User: The target is isochorismate pyruvate lyase from the Cyanobacteriota/Melainabacteria group.

Target sequence: MTFYRHFTATEWEPKVGYCRALRAENFIYLSGTAPIDEDGNTFAPGDAYAQACRCFEIIRDTLQAMGSGLHQTVRTRMYVTDISQWQAFGKAHQEFFGEHPPVTTMVEVKALIAPDMLIEVEAEAIA

Starting binder: QEYVEIVVKSDDEEELRRIAREIADILVKAGFEKVSKRPKQYRSDDYQAYFIFPPNRLVVIIRRR

Predicted starting complex, target first:
Amino acid sequence: MTFYRHFTATEWEPKVGYCRALRAENFIYLSGTAPIDEDGNTFAPGDAYAQACRCFEIIRDTLQAMGSGLHQTVRTRMYVTDISQWQAFGKAHQEFFGEHPPVTTMVEVKALIAPDMLIEVEAEAIA
Amino acid sequence: QEYVEIVVKSDDEEELRRIAREIADILVKAGFEKVSKRPKQYRSDDYQAYFIFPPNRLVVIIRRR
Repeated sequence: MTFYRHFTATEWEPKVGYCRALRAENFIYLSGTAPIDEDGNTFAPGDAYAQACRCFEIIRDTLQAMGSGLHQTVRTRMYVTDISQWQAFGKAHQEFFGEHPPVTTMVEVKALIAPDMLIEVEAEAIA
Repeated sequence: QEYVEIVVKSDDEEELRRIAREIADILVKAGFEKVSKRPKQYRSDDYQAYFIFPPNRLVVIIRRR
């Protein structure tokens, strides 16, 4: 089985030893996606809906680079720092995945890598 | 607490991109500057504007910095 790894131009991928996405035949696994702008800063601090949307936009771009799309996503996991904002995260998730809904999990975690990150999203797809 | 949301729904992606450009042009005339191309983001002294593209829609959020 051949593994195709997609990398972005971040310094963290080689320093930590991970890729943005990995494809094995039709199975696609994405690393956790943080809501970052093109400079690597947290997008839309304080806005749960906008941060979730940003994560899903990055996931869409990553899937397209792997020859897939949002419609082929089978699982999402949302790691959030304030579960009381689940409706804002859920609104974003419905807007991006509602036509082809994946299985999903949302759980609260103590912290993400930056203090102004409200959400990080893990995704899997089958092309 | 100043928060403005503009939502445009369309199944025509090119139309959404054109409307986003028109909104961005209005923001520039109002004193905003481009901060980022991807994600599309503009900023003035007091406000910032985020452009988000869910499937079949454009969402522009303008809020105080």

Reply: All structures and binding effects here are computed, and would need confirming by experiment.

User: What does Y50W/F53V/V59E do to the starting binder?

Reply: Predicted binding is much weaker, so the start remains the reference. Originally, binder Tyr50 rests against target Phe43 and Ala44, the Phe53 backbone hydrogen-bonds to target Glu57 and Arg60, and Val59 grazes target Tyr49. The variant cannot be placed reliably, and no single mutation can be blamed.

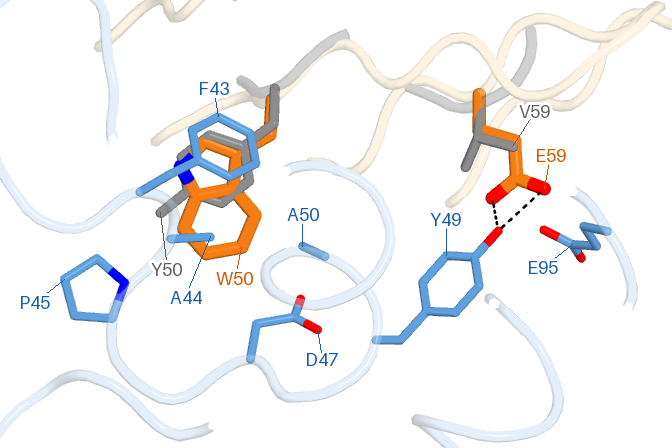
Y50W and V59E near target Phe43, Ala44 and Tyr49, with old side chains gray, new ones orange and target residues blue. In every panel, a dashed line is a polar contact in that particular model; the description keeps to bonds found in a majority of the models.

User: What about R38K/P55R/R63K?

Reply: The modelled interface deteriorates. Binder Lys38 keeps the salt bridge to target Asp61, while Arg55 trades proline's packing on target Phe96 for contacts with Glu95 and Glu99. Lys63 loses the salt bridge to target Asp47, perhaps through shorter reach, though its share of the cost is unclear.

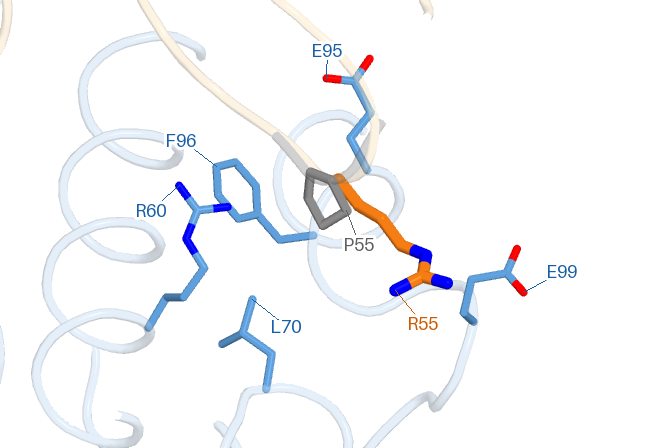
P55R beside target Glu95, Phe96 and Glu99.

User: And P54H alone?

Reply: It is predicted to destabilize the complex severely, leaving no dependable binding arrangement. Binder Pro54 sits in a loop against target Phe96. Its rigid, nonpolar ring probably shapes the loop and suits that aromatic surface better than histidine.

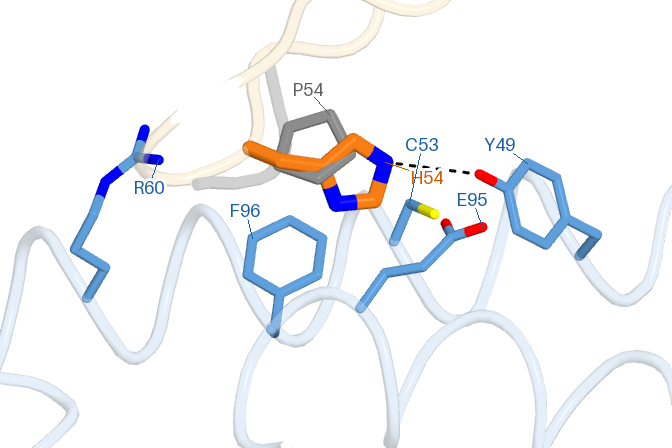
P54H near target Glu95 and Phe96.

User: How does S36T fare?

Reply: Predicted binding is stronger, and this variant becomes the reference. On the binder's second strand, Ser36 packs against target Glu38, whereas threonine also reaches Asp37. Binder Arg38 gains packing and backbone hydrogen bonding with target Glu38, and Gln41 gains a hydrogen bond to target Asp37. The added methyl group may settle the strand against this acidic loop.

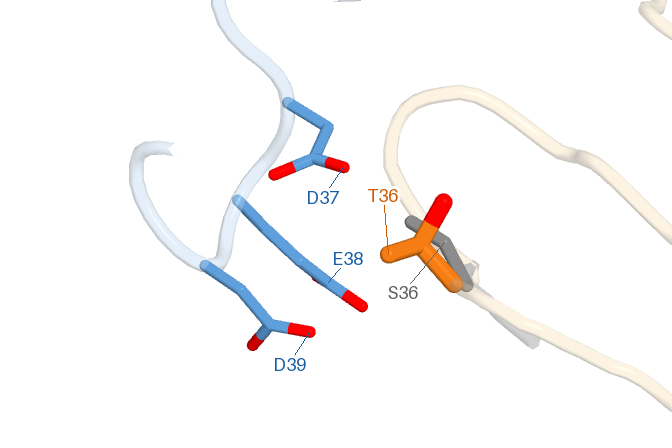
S36T beside target Asp37, Glu38 and Asp39.

User: What happens on adding K37R/R38Q/F53D?

Reply: Binding is predicted to weaken. All three binder loop positions still hydrogen-bond through their backbones, but residue 38 loses its backbone-to-backbone bond with target Glu38. Asp53 also brings a negative charge close to target Glu57, which may repel it.

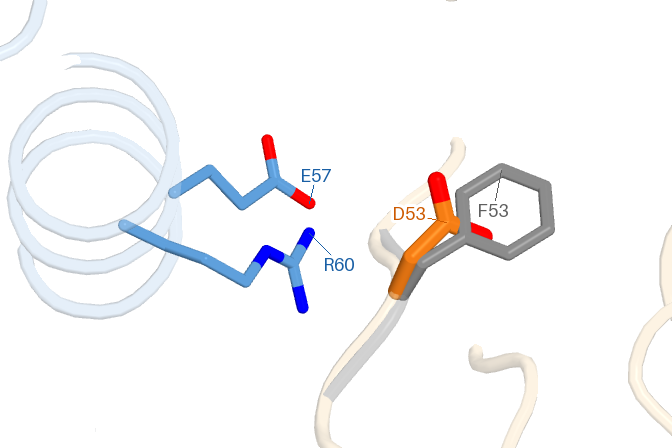
F53D beside target Glu57 and Arg60.

User: And Y50Q/I52H/R57N?

Reply: The modelled interface deteriorates sharply, with no reliable placement of the binder. In the reference, Tyr50 and Ile52 on the fourth strand cover target Phe43, Ala44, Ala50 and Cys53, while Arg57 pairs with target Glu95. More polar side chains plausibly suit that nonpolar patch poorly, and asparagine cannot form the salt bridge.

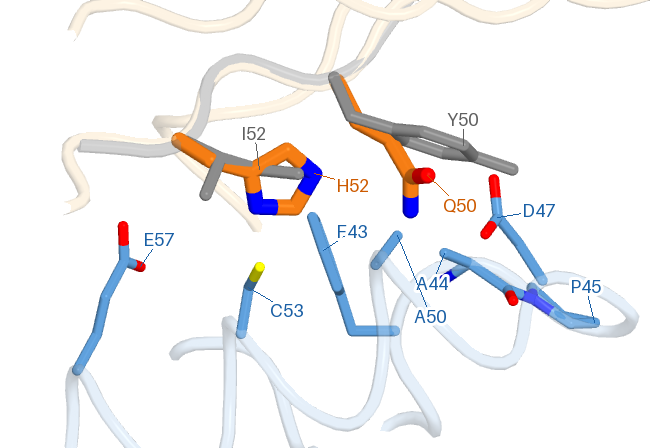
I52H and Y50Q laid onto the earlier design's pose, near target Phe43, Ala50 and Cys53.

User: What does I52Y do?

Reply: Predicted binding is far weaker. Tyrosine keeps isoleucine's contacts with target Ala50 and Cys53 and adds Phe43 and Tyr49, so extra contact is no guarantee of benefit. The bulky ring may shift the binder, whose Arg17 now lies near the like-charged target Arg60.

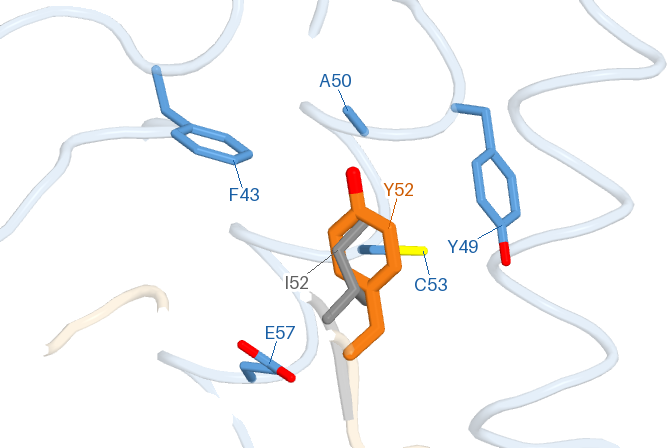
I52Y among target Phe43, Tyr49, Ala50 and Cys53.

User: How about T36K?

Reply: This mutation is predicted to destabilize the complex greatly. Threonine's packing on target Asp37 and Glu38 disappears, as do backbone hydrogen bonds from binder Lys37 and Arg38. Binder Lys40 pairs with target Glu57 but also nears positive Arg54. Despite the acidic neighborhood, Lys36 finds no lasting partner, suggesting that fit matters more than charge here.

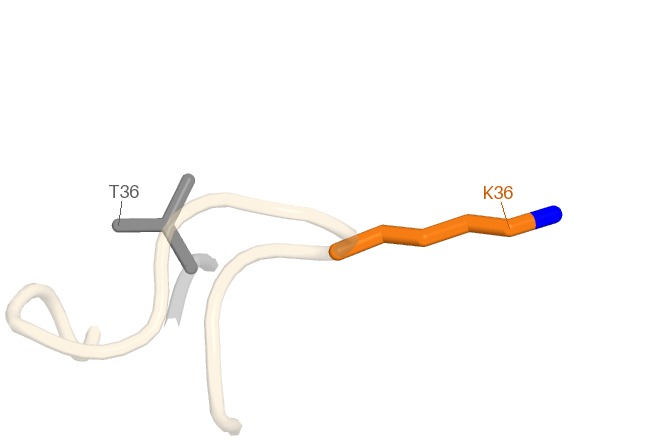
T36K, with the old binder laid onto the new pose.

User: And Q41Y?

Reply: Predicted binding is weaker. On the binder's third strand, tyrosine still lies against target Phe43 but lacks glutamine's hydrogen bond to Asp37. Binder Arg57 also stops packing against target Glu95. Glutamine seems useful because it serves both an aromatic and an acidic neighbor.

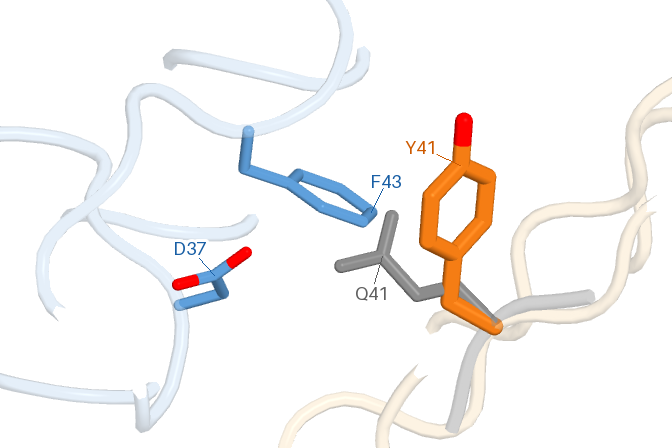
Q41Y beside target Asp37 and Phe43.

User: What comes of R38N?

Reply: Predicted binding is essentially unchanged, and the S36T design stays the reference. Asparagine gives up arginine's packing against target Glu38 but preserves the backbone hydrogen bonds to it, which appear to matter more.

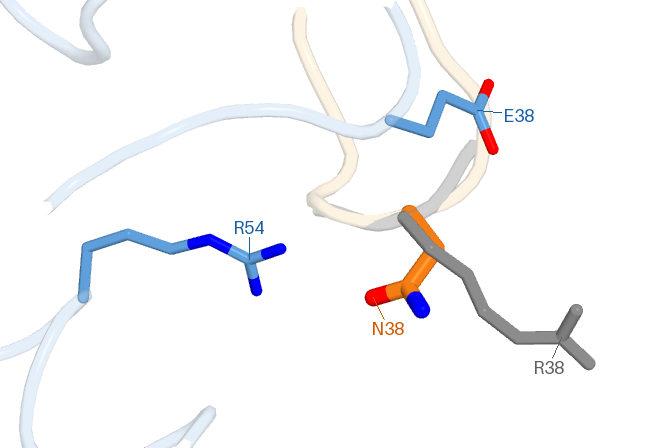
R38N near target Glu38 and Arg54.

User: What about T36R/F53Y/V59S?

Reply: The modelled interface deteriorates badly. Binder Arg36 loses threonine's hold on target Asp37 and Glu38, and Gln41 loses its hydrogen bond. Tyr53 keeps the backbone bonds to target Glu57 and Arg60, and Ser59, like valine, only brushes target Tyr49. The resemblance to T36K makes position 36 a suspect, without proving it responsible.

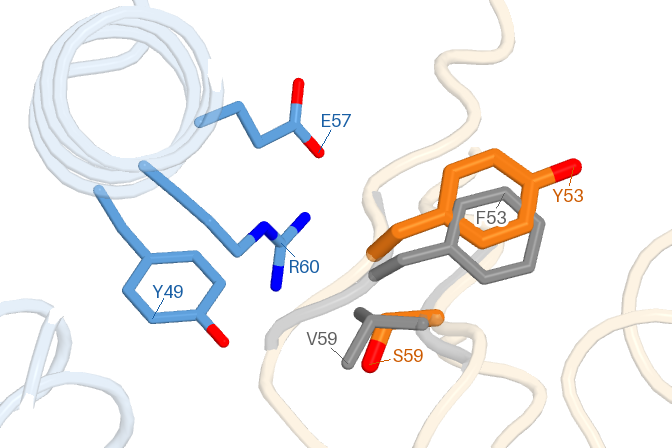
F53Y and V59S with target Tyr49, Glu57 and Arg60.

User: And T36Q/F53N/P55A?

Reply: Much weaker binding is predicted. Binder Gln36 retains its packing and hydrogen-bonds to target Asp37, but Gln41 lets go of target Asp37 and Phe43. Asn53 keeps its backbone bonds. Ala55 exchanges packing on target Phe96 for a backbone bond to Glu95, whose salt bridge with binder Arg57 breaks. The new bonds apparently cannot offset the losses.

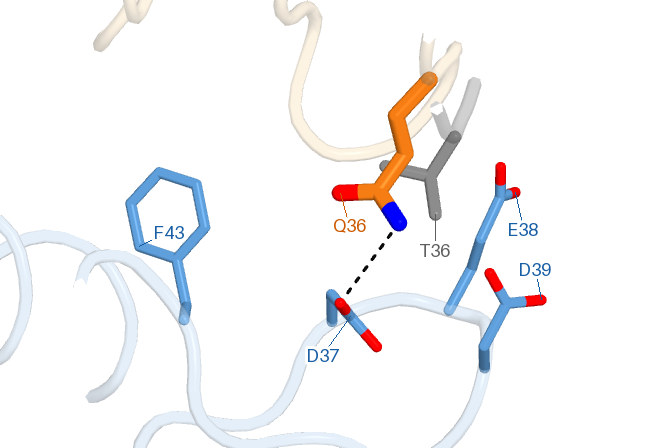
T36Q near target Asp37, Glu38 and Phe43.

User: What does R38K do by itself?

Reply: The modelled interface is about as good as before, so the mutation is not kept. Lysine preserves the backbone bonds to target Glu38 and replaces packing there with a salt bridge to target Asp61. Again, the side chain seems secondary.

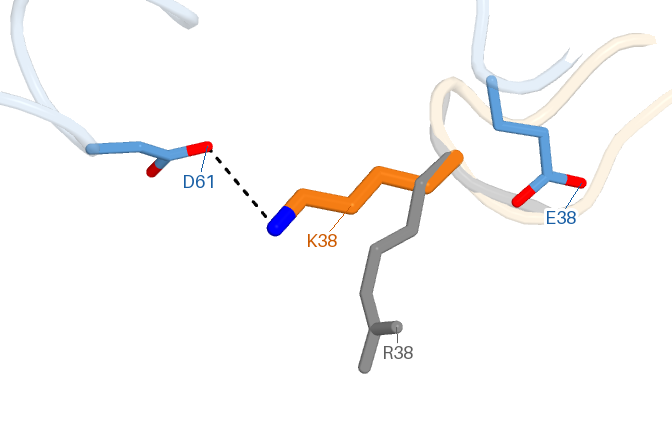
R38K with target Glu38 and Asp61.

User: How does P39G/Q41V/R43K fare?

Reply: It is predicted to destabilize the complex. Binder Pro39 nestles against target Asp37, Phe43 and Arg54, whereas glycine merely skims Glu38 and may loosen the loop. Val41 still touches target Phe43 but cannot replace glutamine's hydrogen bond. Binder position 43 has no persistent contact either way.

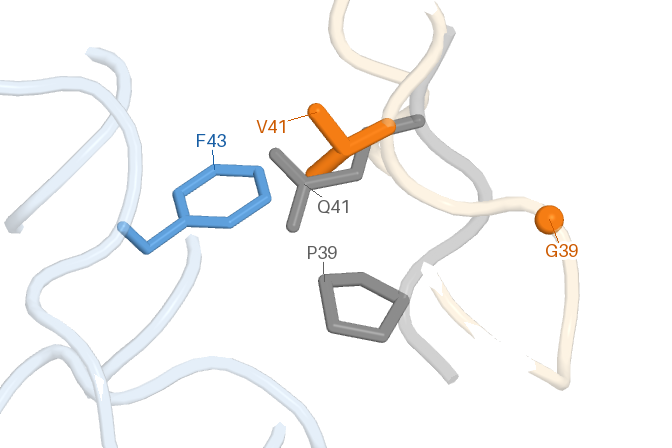
P39G and Q41V near target Phe43, with the old binder laid onto the new pose.

User: And P39K?

Reply: Predicted binding is far weaker. Lysine replaces none of proline's packing, and binder Arg38 loses its backbone-to-backbone bond with target Glu38. New salt bridges from binder Arg38 and Lys40 to target Glu38 and Glu57 do not compensate. Proline probably supplies both surface fit and loop shape.

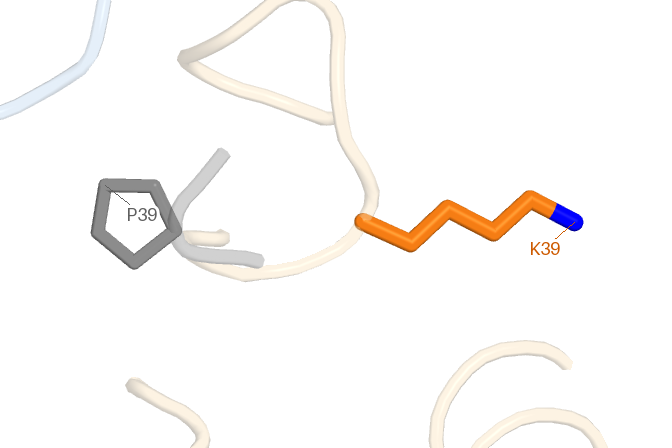
P39K, with the old binder laid onto the new pose.

User: What about T36D/K37Y/V59M?

Reply: The modelled interface deteriorates drastically, and the binder's position becomes uncertain. Aspartate puts a negative charge where Thr36 meets target Asp37 and Glu38, so repulsion is plausible. Replacing binder Lys37, whose backbone bonds to target Glu38, or Val59, near target Tyr49, could also contribute.

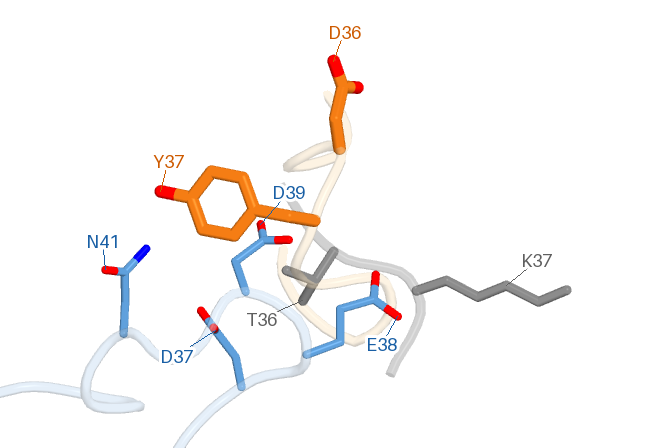
T36D and K37Y laid onto the earlier design's pose, beside target Asp37, Glu38 and Asp39.

User: And R38A/Q41M/R63Q?

Reply: This variant is predicted to destabilize the complex strongly. Binder Ala38 keeps the backbone bonds to target Glu38, but Met41 loses the hydrogen bond to target Asp37, and Gln63 the salt bridge to target Asp47. These polar losses may outweigh new packing against target Leu70, Glu95 and Phe96.

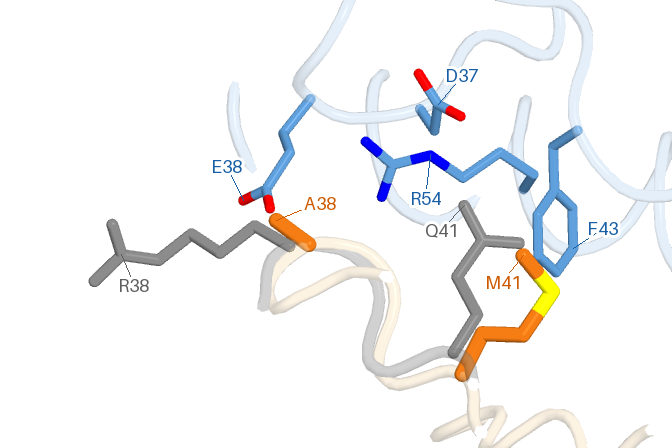
R38A and Q41M near target Asp37, Glu38 and Phe43.

User: What does Y3R/R38N/I52V do?

Reply: The modelled interface improves, making this the new reference. On the binder's first strand, Tyr3 hardly reaches target Asp47, whereas arginine forms a salt bridge with it. Asn38 keeps its backbone bonds. Val52 retains target Cys53 and exchanges Ala50 for Phe43, while binder Val59 and Ile61 gain packing on target Tyr49 and Ala50, respectively. Since R38N alone is neutral, the gain plausibly comes from the new charge pair, closer seating around the smaller valine, or both.

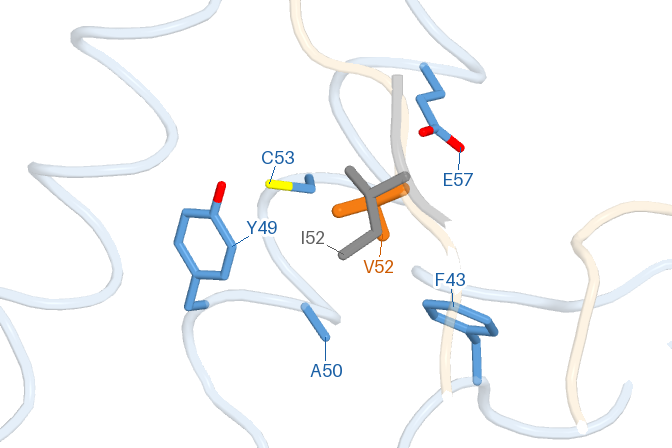
I52V among target Phe43, Tyr49, Ala50 and Cys53.

User: Which design is best overall?

Reply: The one carrying Y3R/S36T/R38N/I52V, whose predicted binding is much stronger than the start's and whose interface is modelled with confidence.

Final binder: QERVEIVVKSDDEEELRRIAREIADILVKAGFEKVTKNPKQYRSDDYQAYFVFPPNRLVVIIRRR

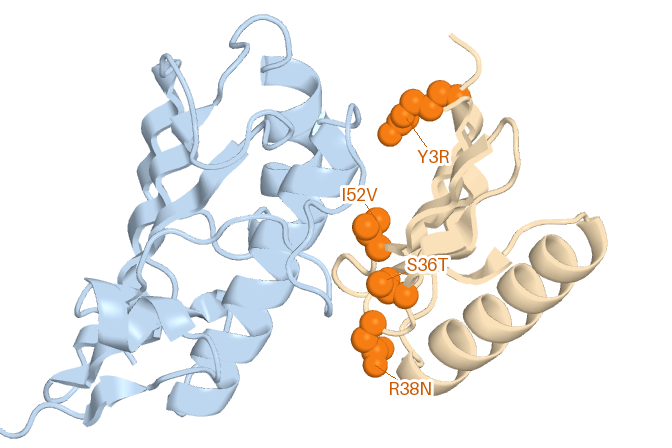
The whole final complex, with the target pale blue, the binder pale orange and side chains that differ from the start as orange spheres.

User: What does this target want from a binder?

Reply: At the target's Asp37–Glu38 loop, the predictions favor a compact threonine at binder position 36, backbone hydrogen bonds from 37 and 38, a rigid proline at 39 and a hydrogen-bonding glutamine at 41. Position 38 accepts arginine, lysine or asparagine.

Over target Phe43, Tyr49, Ala50 and Cys53, they favor a binder face of aromatic Tyr50 and aliphatic Val52, Val59 and Ile61, with Pro54 and Pro55 against target Phe96. Complementary charges surround this packing: binder Arg3 and Arg63 meet target Asp47, Arg57 meets target Glu95, and Glu5 meets target Lys91, although no variant isolates these pairs.

The predictions argue most clearly against lysine at binder position 36 or 39, tyrosine at 41 or 52, and histidine at 54. The combined variants also suggest avoiding acidic side chains beside the target's own, and keeping strongly polar ones off its nonpolar patch.